# Edit by edit: a nanobody against the U-box domain of Arabidopsis protein 46

The target is the U-box domain of putative U-box domain-containing protein 46 from *Arabidopsis thaliana*, and the binder is a nanobody. Residues are counted sequentially along each chain shown.

Target sequence: EVPKEFICTLSNTIMIEPVIIASGQTYEKRYITEWLKHERTCPKTKQVLSHRLWIPNHLISDLITQWCLVNKYD

Starting binder sequence: EVQLVESGGGVVQPGGSLRLSCVASRITVSSNVMAWYRQTPGNQRDWLATIYLGGPTLYADSVKGRFTVSRDNAKNTVYLQMNSLRPEDTALYYCRDLDLDYWGQGTLVTVSS

Co-folded model of the target and the binder:
Amino acid sequence: EVPKEFICTLSNTIMIEPVIIASGQTYEKRYITEWLKHERTCPKTKQVLSHRLWIPNHLISDLITQWCLVNKYD
Amino acid sequence: EVQLVESGGGVVQPGGSLRLSCVASRITVSSNVMAWYRQTPGNQRDWLATIYLGGPTLYADSVKGRFTVSRDNAKNTVYLQMNSLRPEDTALYYCRDLDLDYWGQGTLVTVSS
């Protein structure tokens, strides 16, 4: 079973490029960047964001990679 | 090859409703992020609504509360339900597949008395 933390709520799929936004929530990069073109809120928390910037979530990315290797998940 | 075909446009009086359809072909196993835009002569295409794979929807302020985007994956179709139409909603309406960056040819909506 895929941990919920590895799934982007915008896509309902395991994240390939997880990024953190100003609300502290993590999303798939390409979906959240499209969201932020049109809206300054966090999709989950509805918080109005102080900026539209994102940074890579290396922790989640590493955890996803390890989980997929151990579980032979493609 | 992927094709997007919009339909459901027409002439309607102010306050009326229309439902637009966007039928996709050759998108067989993946759900994509889909969006609706509209364009008036001499202007750029304006974004109206987006529907994400997980279900979240997002709307431009100008249509929020009046337009609803939805998806029927079994029919490979995205809908735009337009209520309380105004003359300023007159435009060519396009659906767009944001993952593949494909556009349909558009369907014309005219709101006039």

Every structure and every verdict on binding here is computed; nothing was measured in a lab.

## Pro56Phe

I hope you don't mind my asking, but does Pro56Phe, in the binder's CDR2 loop, reduce how well the nanobody holds onto the target? No, the predicted hold is about the same, and the starting design stays the best design so far.

The starting design has no reliable predicted pose, so there are no trustworthy contacts for Pro56. In the mutant, Phe56 lies against the target's Thr9, Leu10, Trp35 and Pro43. A large aromatic ring has several neighbors here, yet the contacts don't show why that brings no predicted benefit.

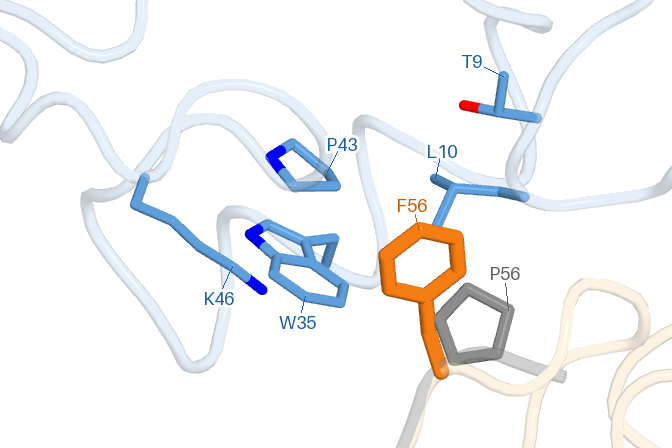
Pro56Phe, with the old side chain in gray, the new one in orange and target residues including Leu10, Trp35 and Pro43 in blue. Only one of the repeated predictions is pictured each time, with dashes for its possible hydrogen bonds; the text counts only contacts that most of the models share.

## Asp99Val

I am working through a panel of designs and would appreciate your view: does Asp99Val, in CDR3, make the binder stick better to the target? No, predicted binding stays roughly where it was, and the starting design is kept.

The replacement trades a negatively charged side chain for a small, greasy one. Val99 rests against the target's Thr13, and that is its only contact. With no dependable pose for Asp99 to compare against, the likeliest reading is that one small contact offers too little to matter.

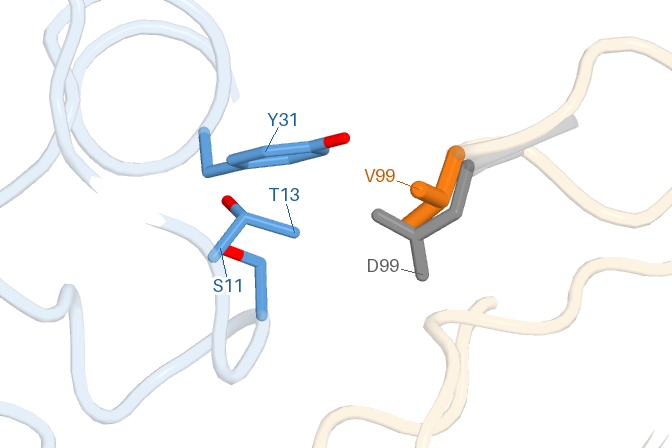
Asp99Val near the target's Ser11, Thr13 and Tyr31, with the old binder laid onto the new pose.

## Tyr52Phe

Is the Tyr52Phe mutant, changed in CDR2, a stronger or weaker binder than the best design so far? Much stronger, according to the prediction, and it becomes the new best design.

The replacement removes only a hydroxyl group and keeps the aromatic ring. Tyr52 had no reliable pose, whereas Phe52 nestles among the target's Leu10, Tyr31, Glu34 and Trp35. Three of those four offer greasy or aromatic surface, so a plain, less polar ring probably suits the spot better.

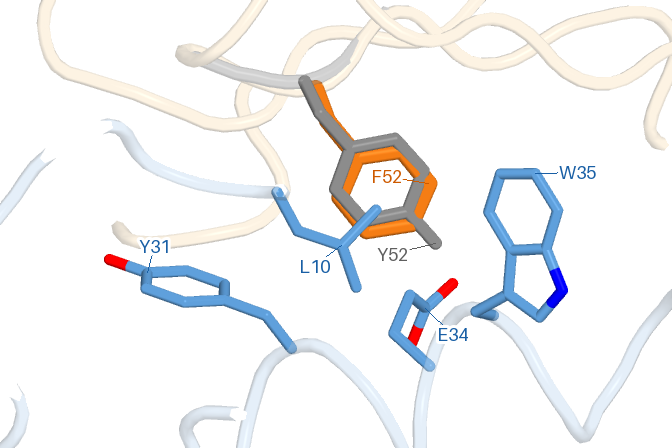
Tyr52Phe, shown with the target's Leu10, Tyr31, Glu34 and Trp35.

## Leu53Pro

Gain, loss or no change from Leu53Pro, right next door in CDR2? A predicted gain, and the mutant is carried forward as the best design so far.

Leu53 sits against the target's Ser11 and Tyr31, and Pro53 touches the same two residues. The replacement swaps one nonpolar side chain for a more compact one without changing its partners. The contacts therefore don't explain the improvement; they show only that proline can occupy this place without giving up either neighbor.

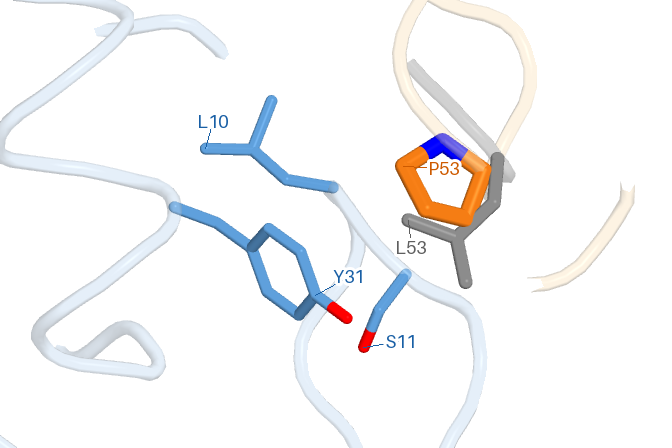
Leu53Pro beside the target's Leu10, Ser11 and Tyr31.

## Leu58Ala

I hope you don't mind my asking, but does Leu58Ala, near the end of CDR2, reduce how well the binder holds onto the target? No, the predicted hold is essentially unaffected, and the best design so far keeps its leucine.

Leu58 leans on the target's Trp35, His38 and Glu39. The much smaller Ala58 still reaches Trp35 and Glu39 but lets go of His38. Since losing that contact costs nothing noticeable in the prediction, the bulk of leucine is probably not doing much work here.

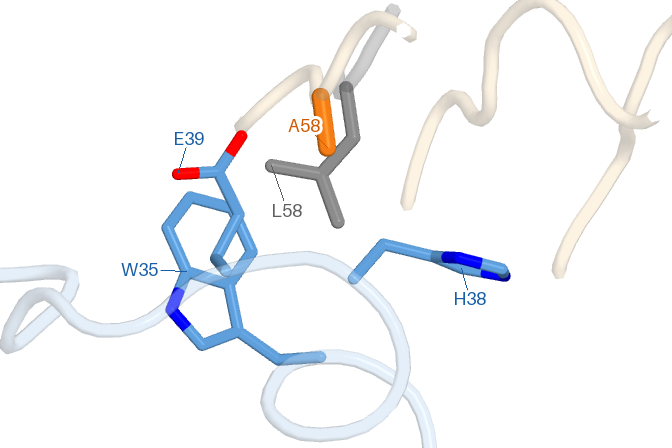
Leu58Ala, shown with the target's Trp35, His38 and Glu39.

## Gly55Trp

Working down the same panel, does Gly55Trp, in the middle of CDR2, make the binder stick better to the target? No, it makes predicted binding much worse, and the mutant is dropped.

Gly55 has only a glancing contact with the target's Leu10. Replacing it puts the largest of the natural side chains where there was none, and the reliable pose disappears. The probable reason is size: this stretch of the loop seems to lie too close to the target to house a tryptophan.

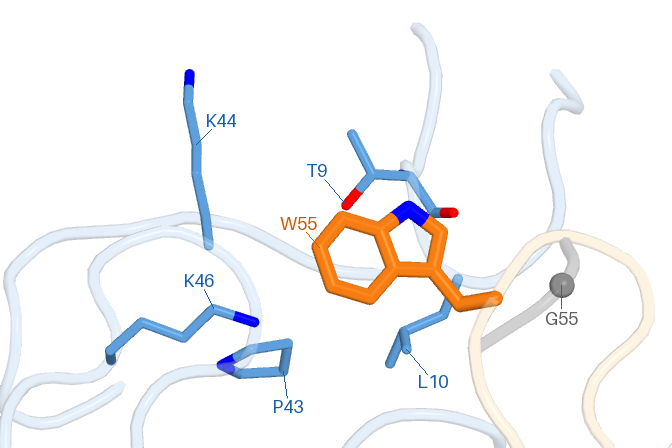
Gly55Trp near target residues including Thr9, Leu10 and Pro43.

## Leu98Pro

Is the Leu98Pro mutant, changed in CDR3, a stronger or weaker binder than the best design so far? Stronger, by prediction, and it takes over as the best design.

Leu98 rests against the target's Glu34, and so does Pro98. The one change in contacts lies elsewhere: the binder's Leu58 no longer reaches the target's His38. Losing a contact can hardly account for a gain, so this improvement remains unexplained.

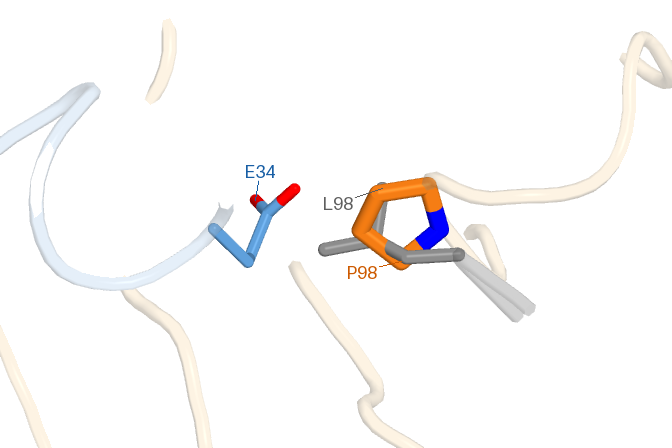
Leu98Pro beside the target's Glu34.

## Asp99Gln

Gain, loss or no change from Asp99Gln, a second replacement at this CDR3 position? A predicted gain, and the mutant becomes the best design so far.

Asp99 forms a salt bridge with the target's Arg30, but its negative charge also sits close to the target's Glu34, which carries the same charge. Gln99 is neutral. It stays against Arg30, and its side chain hydrogen-bonds to that residue's backbone. Relief from the repulsion near Glu34, with a polar link to Arg30 retained, is a plausible reason for the gain.

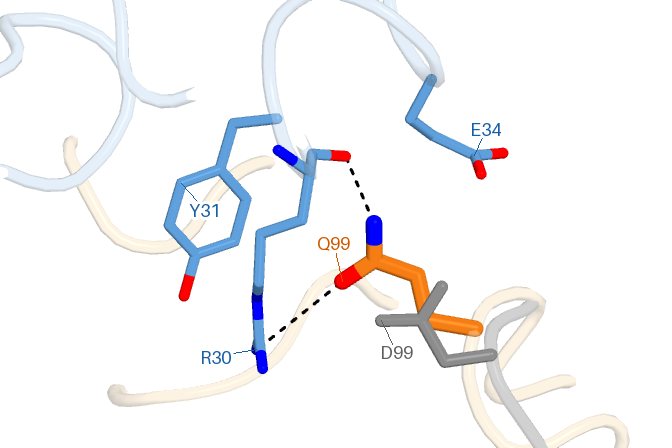
Asp99Gln, shown with the target's Arg30, Tyr31 and Glu34.

## Pro53Tyr

I hope you don't mind my asking, but does Pro53Tyr, back in CDR2, reduce how well the binder holds onto the target? Yes, the predicted hold is greatly reduced, and proline stays.

Pro53 touches the target's Ser11 and Tyr31. With tyrosine in its place, the model no longer settles on a dependable pose, so there are no new contacts to read. Tyrosine is far larger than proline, and larger than the leucine that held this position earlier, so crowding is the likely problem.

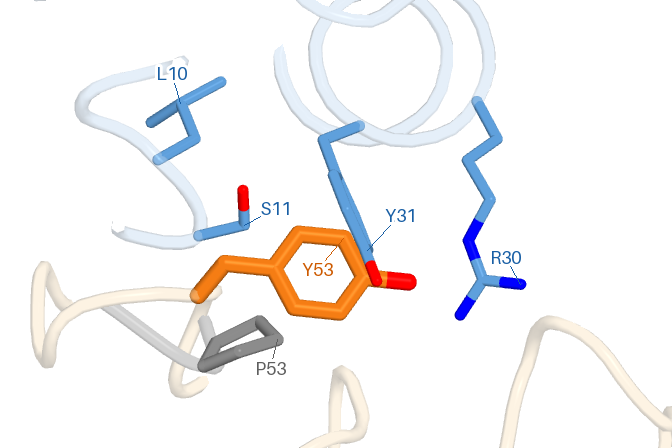
Pro53Tyr near the target's Leu10, Ser11, Arg30 and Tyr31, with the mutant laid onto the earlier design's pose.

## Leu58Gly

Here is another from the panel: does Leu58Gly, in CDR2, make the binder stick better to the target? No, predicted binding stays about level, and Leu58 is kept.

In the best design so far, Leu58 lies against the target's Trp35 and Glu39. Gly58 has no side chain to offer, and only faint contact with those two residues remains. The result matches that of alanine at the same position, which again suggests that side-chain size matters little here.

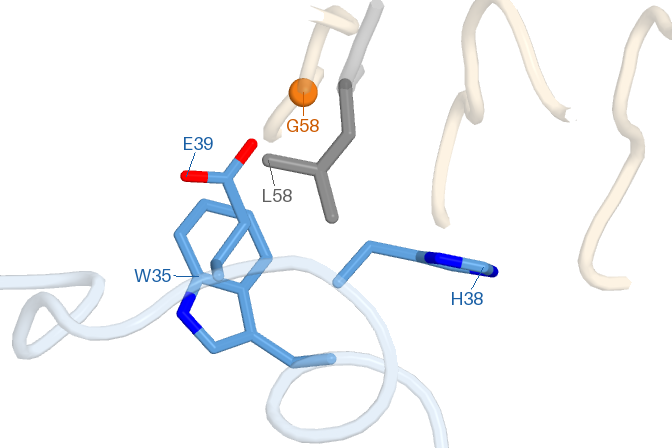
Leu58Gly, shown with the target's Trp35, His38 and Glu39.

## Phe52Leu

Is the Phe52Leu mutant, in CDR2, a stronger or weaker binder than the best design so far? Much weaker, the prediction says, so phenylalanine remains.

Phe52 touches the target's Leu10, Tyr31, Glu34 and Trp35. Leu52 keeps Leu10 and Glu34 but loses both aromatic partners. Nearby, the binder's Gly54 loses its backbone hydrogen bond to the target's Asn12, while Leu58 picks up His38. Leucine is greasy but not aromatic, so the missing ring is a likely cause.

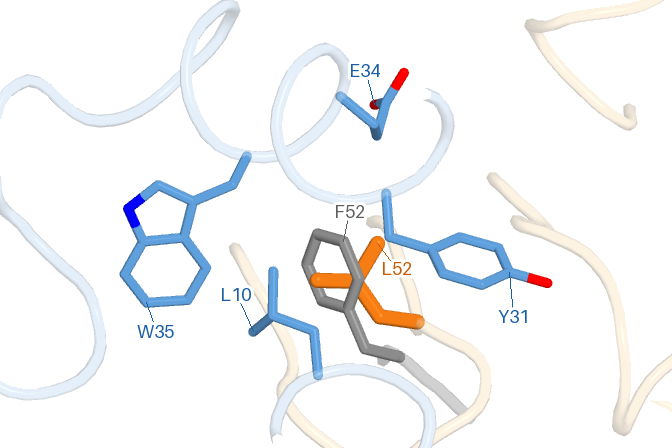
Phe52Leu among the target's Leu10, Tyr31, Glu34 and Trp35.

## Thr50Val

Gain, loss or no change from Thr50Val, at the start of CDR2? A large predicted loss, and the threonine stays.

Thr50 has only slight contact with the target's His38. Valine is similar in size but lacks the hydroxyl group. In the mutant the whole binding pose shifts, and Val50 has no steady contact with the target. So small a contact can't explain so large a loss, and nothing in the modelled interface reveals what threonine contributes.

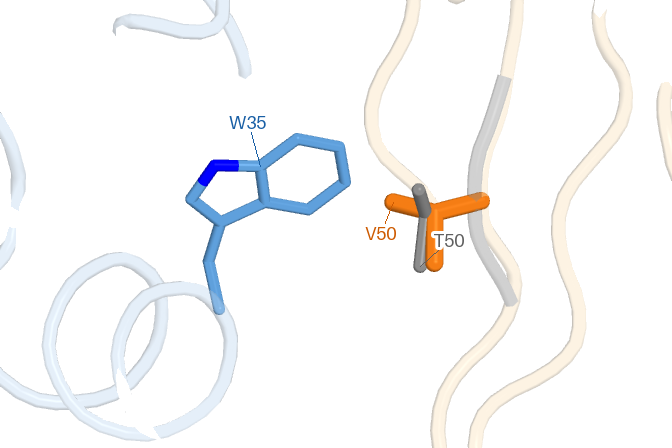
Thr50Val near the target's Trp35, with the old binder laid onto the new pose.

## Phe52Tyr

I hope you don't mind my asking, but does Phe52Tyr, which restores the original CDR2 residue, reduce how well the binder holds onto the target? Yes, the predicted hold is weaker, and Phe52 stays.

Tyr52 keeps all four of phenylalanine's neighbors, the target's Leu10, Tyr31, Glu34 and Trp35, and its side chain adds a hydrogen bond to the backbone of Trp35. Meanwhile, the binder's Gly54 loses its backbone hydrogen bond to the target's Asn12. The extra hydroxyl probably makes the side chain too polar for this mostly greasy patch.

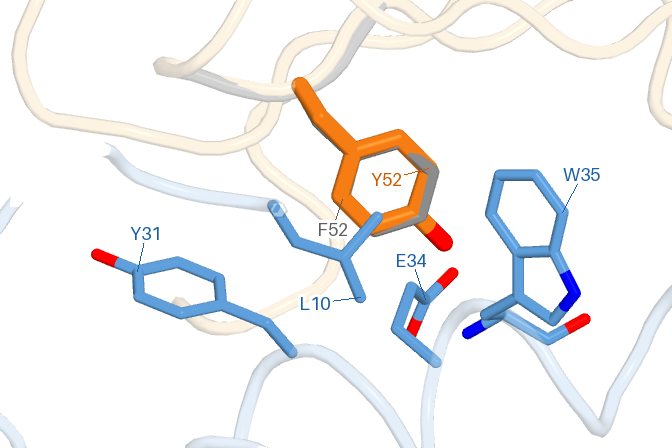
Phe52Tyr, shown with the target's Leu10, Tyr31, Glu34 and Trp35.

## Pro98Ile

Next in the panel, does Pro98Ile, in CDR3, make the binder stick better to the target? No, it makes predicted binding worse, and proline is retained.

Ile98 still rests against the target's Glu34, just as Pro98 does. What disappears is next door: the hydrogen bond from the binder's Gln99 side chain to the backbone of the target's Arg30. Losing that polar link may well be part of the cost.

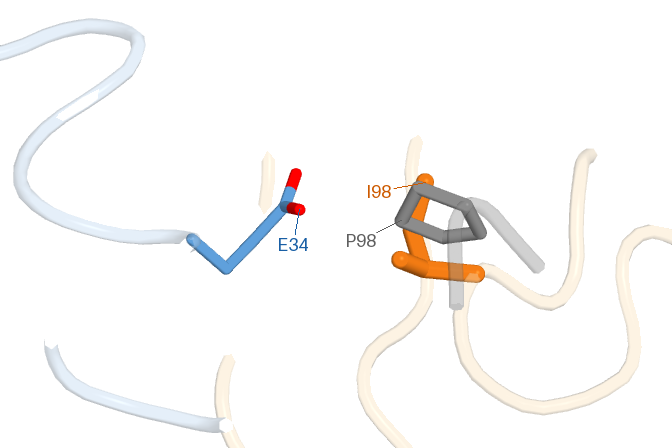
Pro98Ile beside the target's Glu34.

## Gly54Gln

Is the Gly54Gln mutant, in CDR2, a stronger or weaker binder than the best design so far? Much weaker, as predicted, so the glycine stays.

Gly54 meets the target through its backbone, with one hydrogen bond to the backbone of Leu10 and another to Asn12. Gln54 has neither, and its side chain merely lies against Asn12. A side chain of this size probably keeps the loop from coming close enough for those backbone bonds.

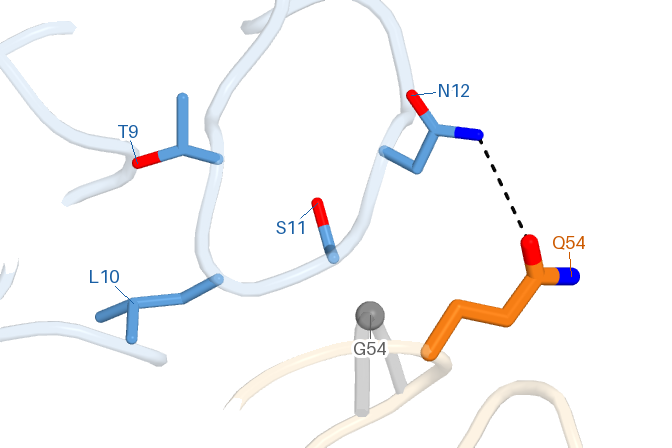
Gly54Gln near the target's Thr9, Leu10, Ser11 and Asn12.

## Ser31Leu

Gain, loss or no change from Ser31Leu, in CDR1? No real change is predicted, and the serine stays.

Ser31 only grazes the target's Arg30 and Tyr31. Leu31 is larger and greasier, yet it has just a slight contact with Tyr31. This position appears to sit at the margin of the interface, where the type of side chain has little influence.

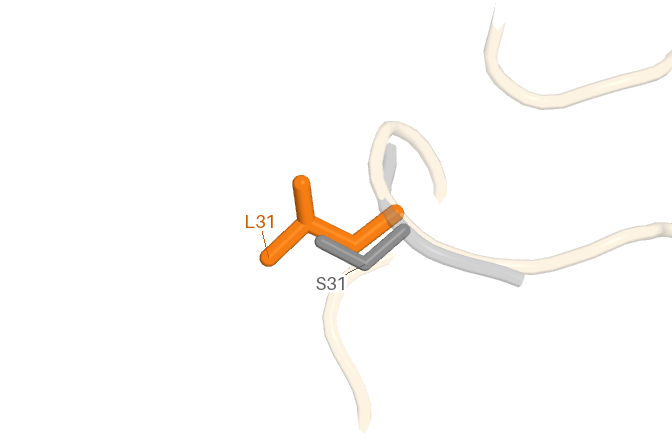
Ser31Leu, where no target residue is close enough to be drawn.

## Ser31Ala

Does Ser31Ala, at the same CDR1 position, reduce how well the binder holds onto the target? No, the predicted hold is unaffected, and the best design so far is unchanged.

Ala31 keeps the same faint contacts with the target's Arg30 and Tyr31 that serine has. Removing the hydroxyl makes no visible difference, in keeping with a position that contributes little.

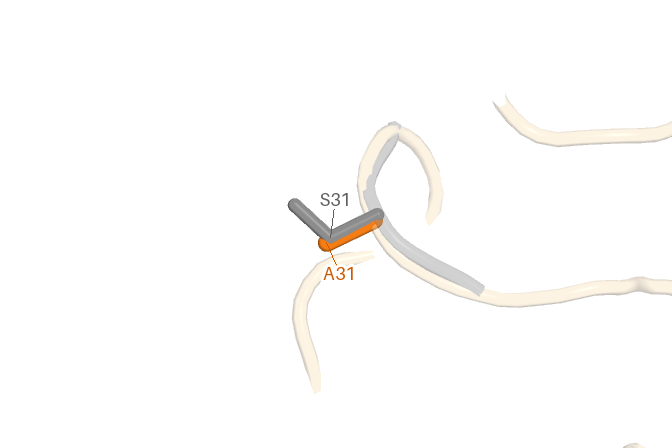
Ser31Ala, where again no target residue is close enough to be drawn.

## The best design overall

The overall best is the Asp99Gln mutant, which also carries Tyr52Phe, Leu53Pro and Leu98Pro. It is predicted to bind far better than the starting design, and its modelled interface is a confident one.

Final binder sequence: EVQLVESGGGVVQPGGSLRLSCVASRITVSSNVMAWYRQTPGNQRDWLATIFPGGPTLYADSVKGRFTVSRDNAKNTVYLQMNSLRPEDTALYYCRDPQLDYWGQGTLVTVSS

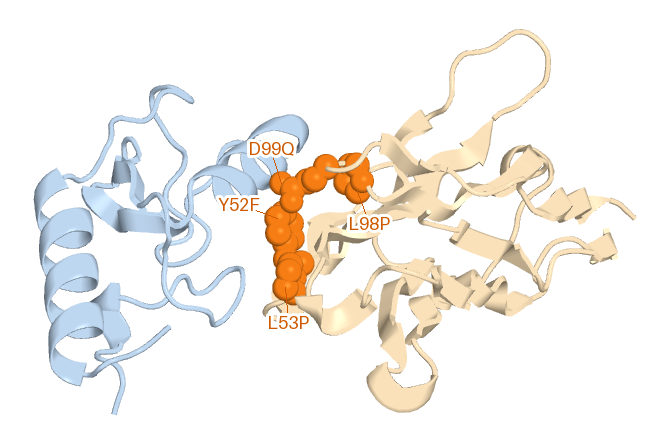
The whole final complex, with the target in pale blue, the binder in pale orange and the side chains that differ from the start as orange spheres.

## What this target wants from a binder

The predictions favor a binder whose CDR2 does most of the work. At its center, position 52 wants an aromatic, nonpolar side chain against the target's Leu10, Tyr31, Glu34 and Trp35: phenylalanine is predicted to beat both tyrosine and leucine. Position 53 favors compact proline beside Ser11 and Tyr31, with leucine second and tyrosine far behind.

Positions 54 and 55 are best left as glycine. The first gives its backbone to Leu10 and Asn12, and each position fared much worse with the one larger side chain tried there. Threonine is favored over valine at position 50, for reasons the contacts don't show.

In CDR3, proline at position 98 is predicted to outdo leucine and isoleucine beside Glu34. At position 99, a neutral, polar glutamine that can bond to Arg30 is favored over aspartate, whose negative charge sits close to Glu34. Valine there was tried only in the starting design, so its comparison is less certain.

Positions 31 and 58 tolerate everything tried, which makes them poor places to look for large gains. Phenylalanine at position 56 made no difference in the starting design, but it was never tested in the final one, where Pro56 touches Leu10. The unchanged Val33 and Trp47 also make contact, with Tyr31 and His38 respectively, though neither was varied.

On the whole, the predictions favor a greasy aromatic ring at the center, a slim loop beside it and a neutral, polar contact at Arg30. They advise against bulk in the glycine stretch and negative charge near Glu34.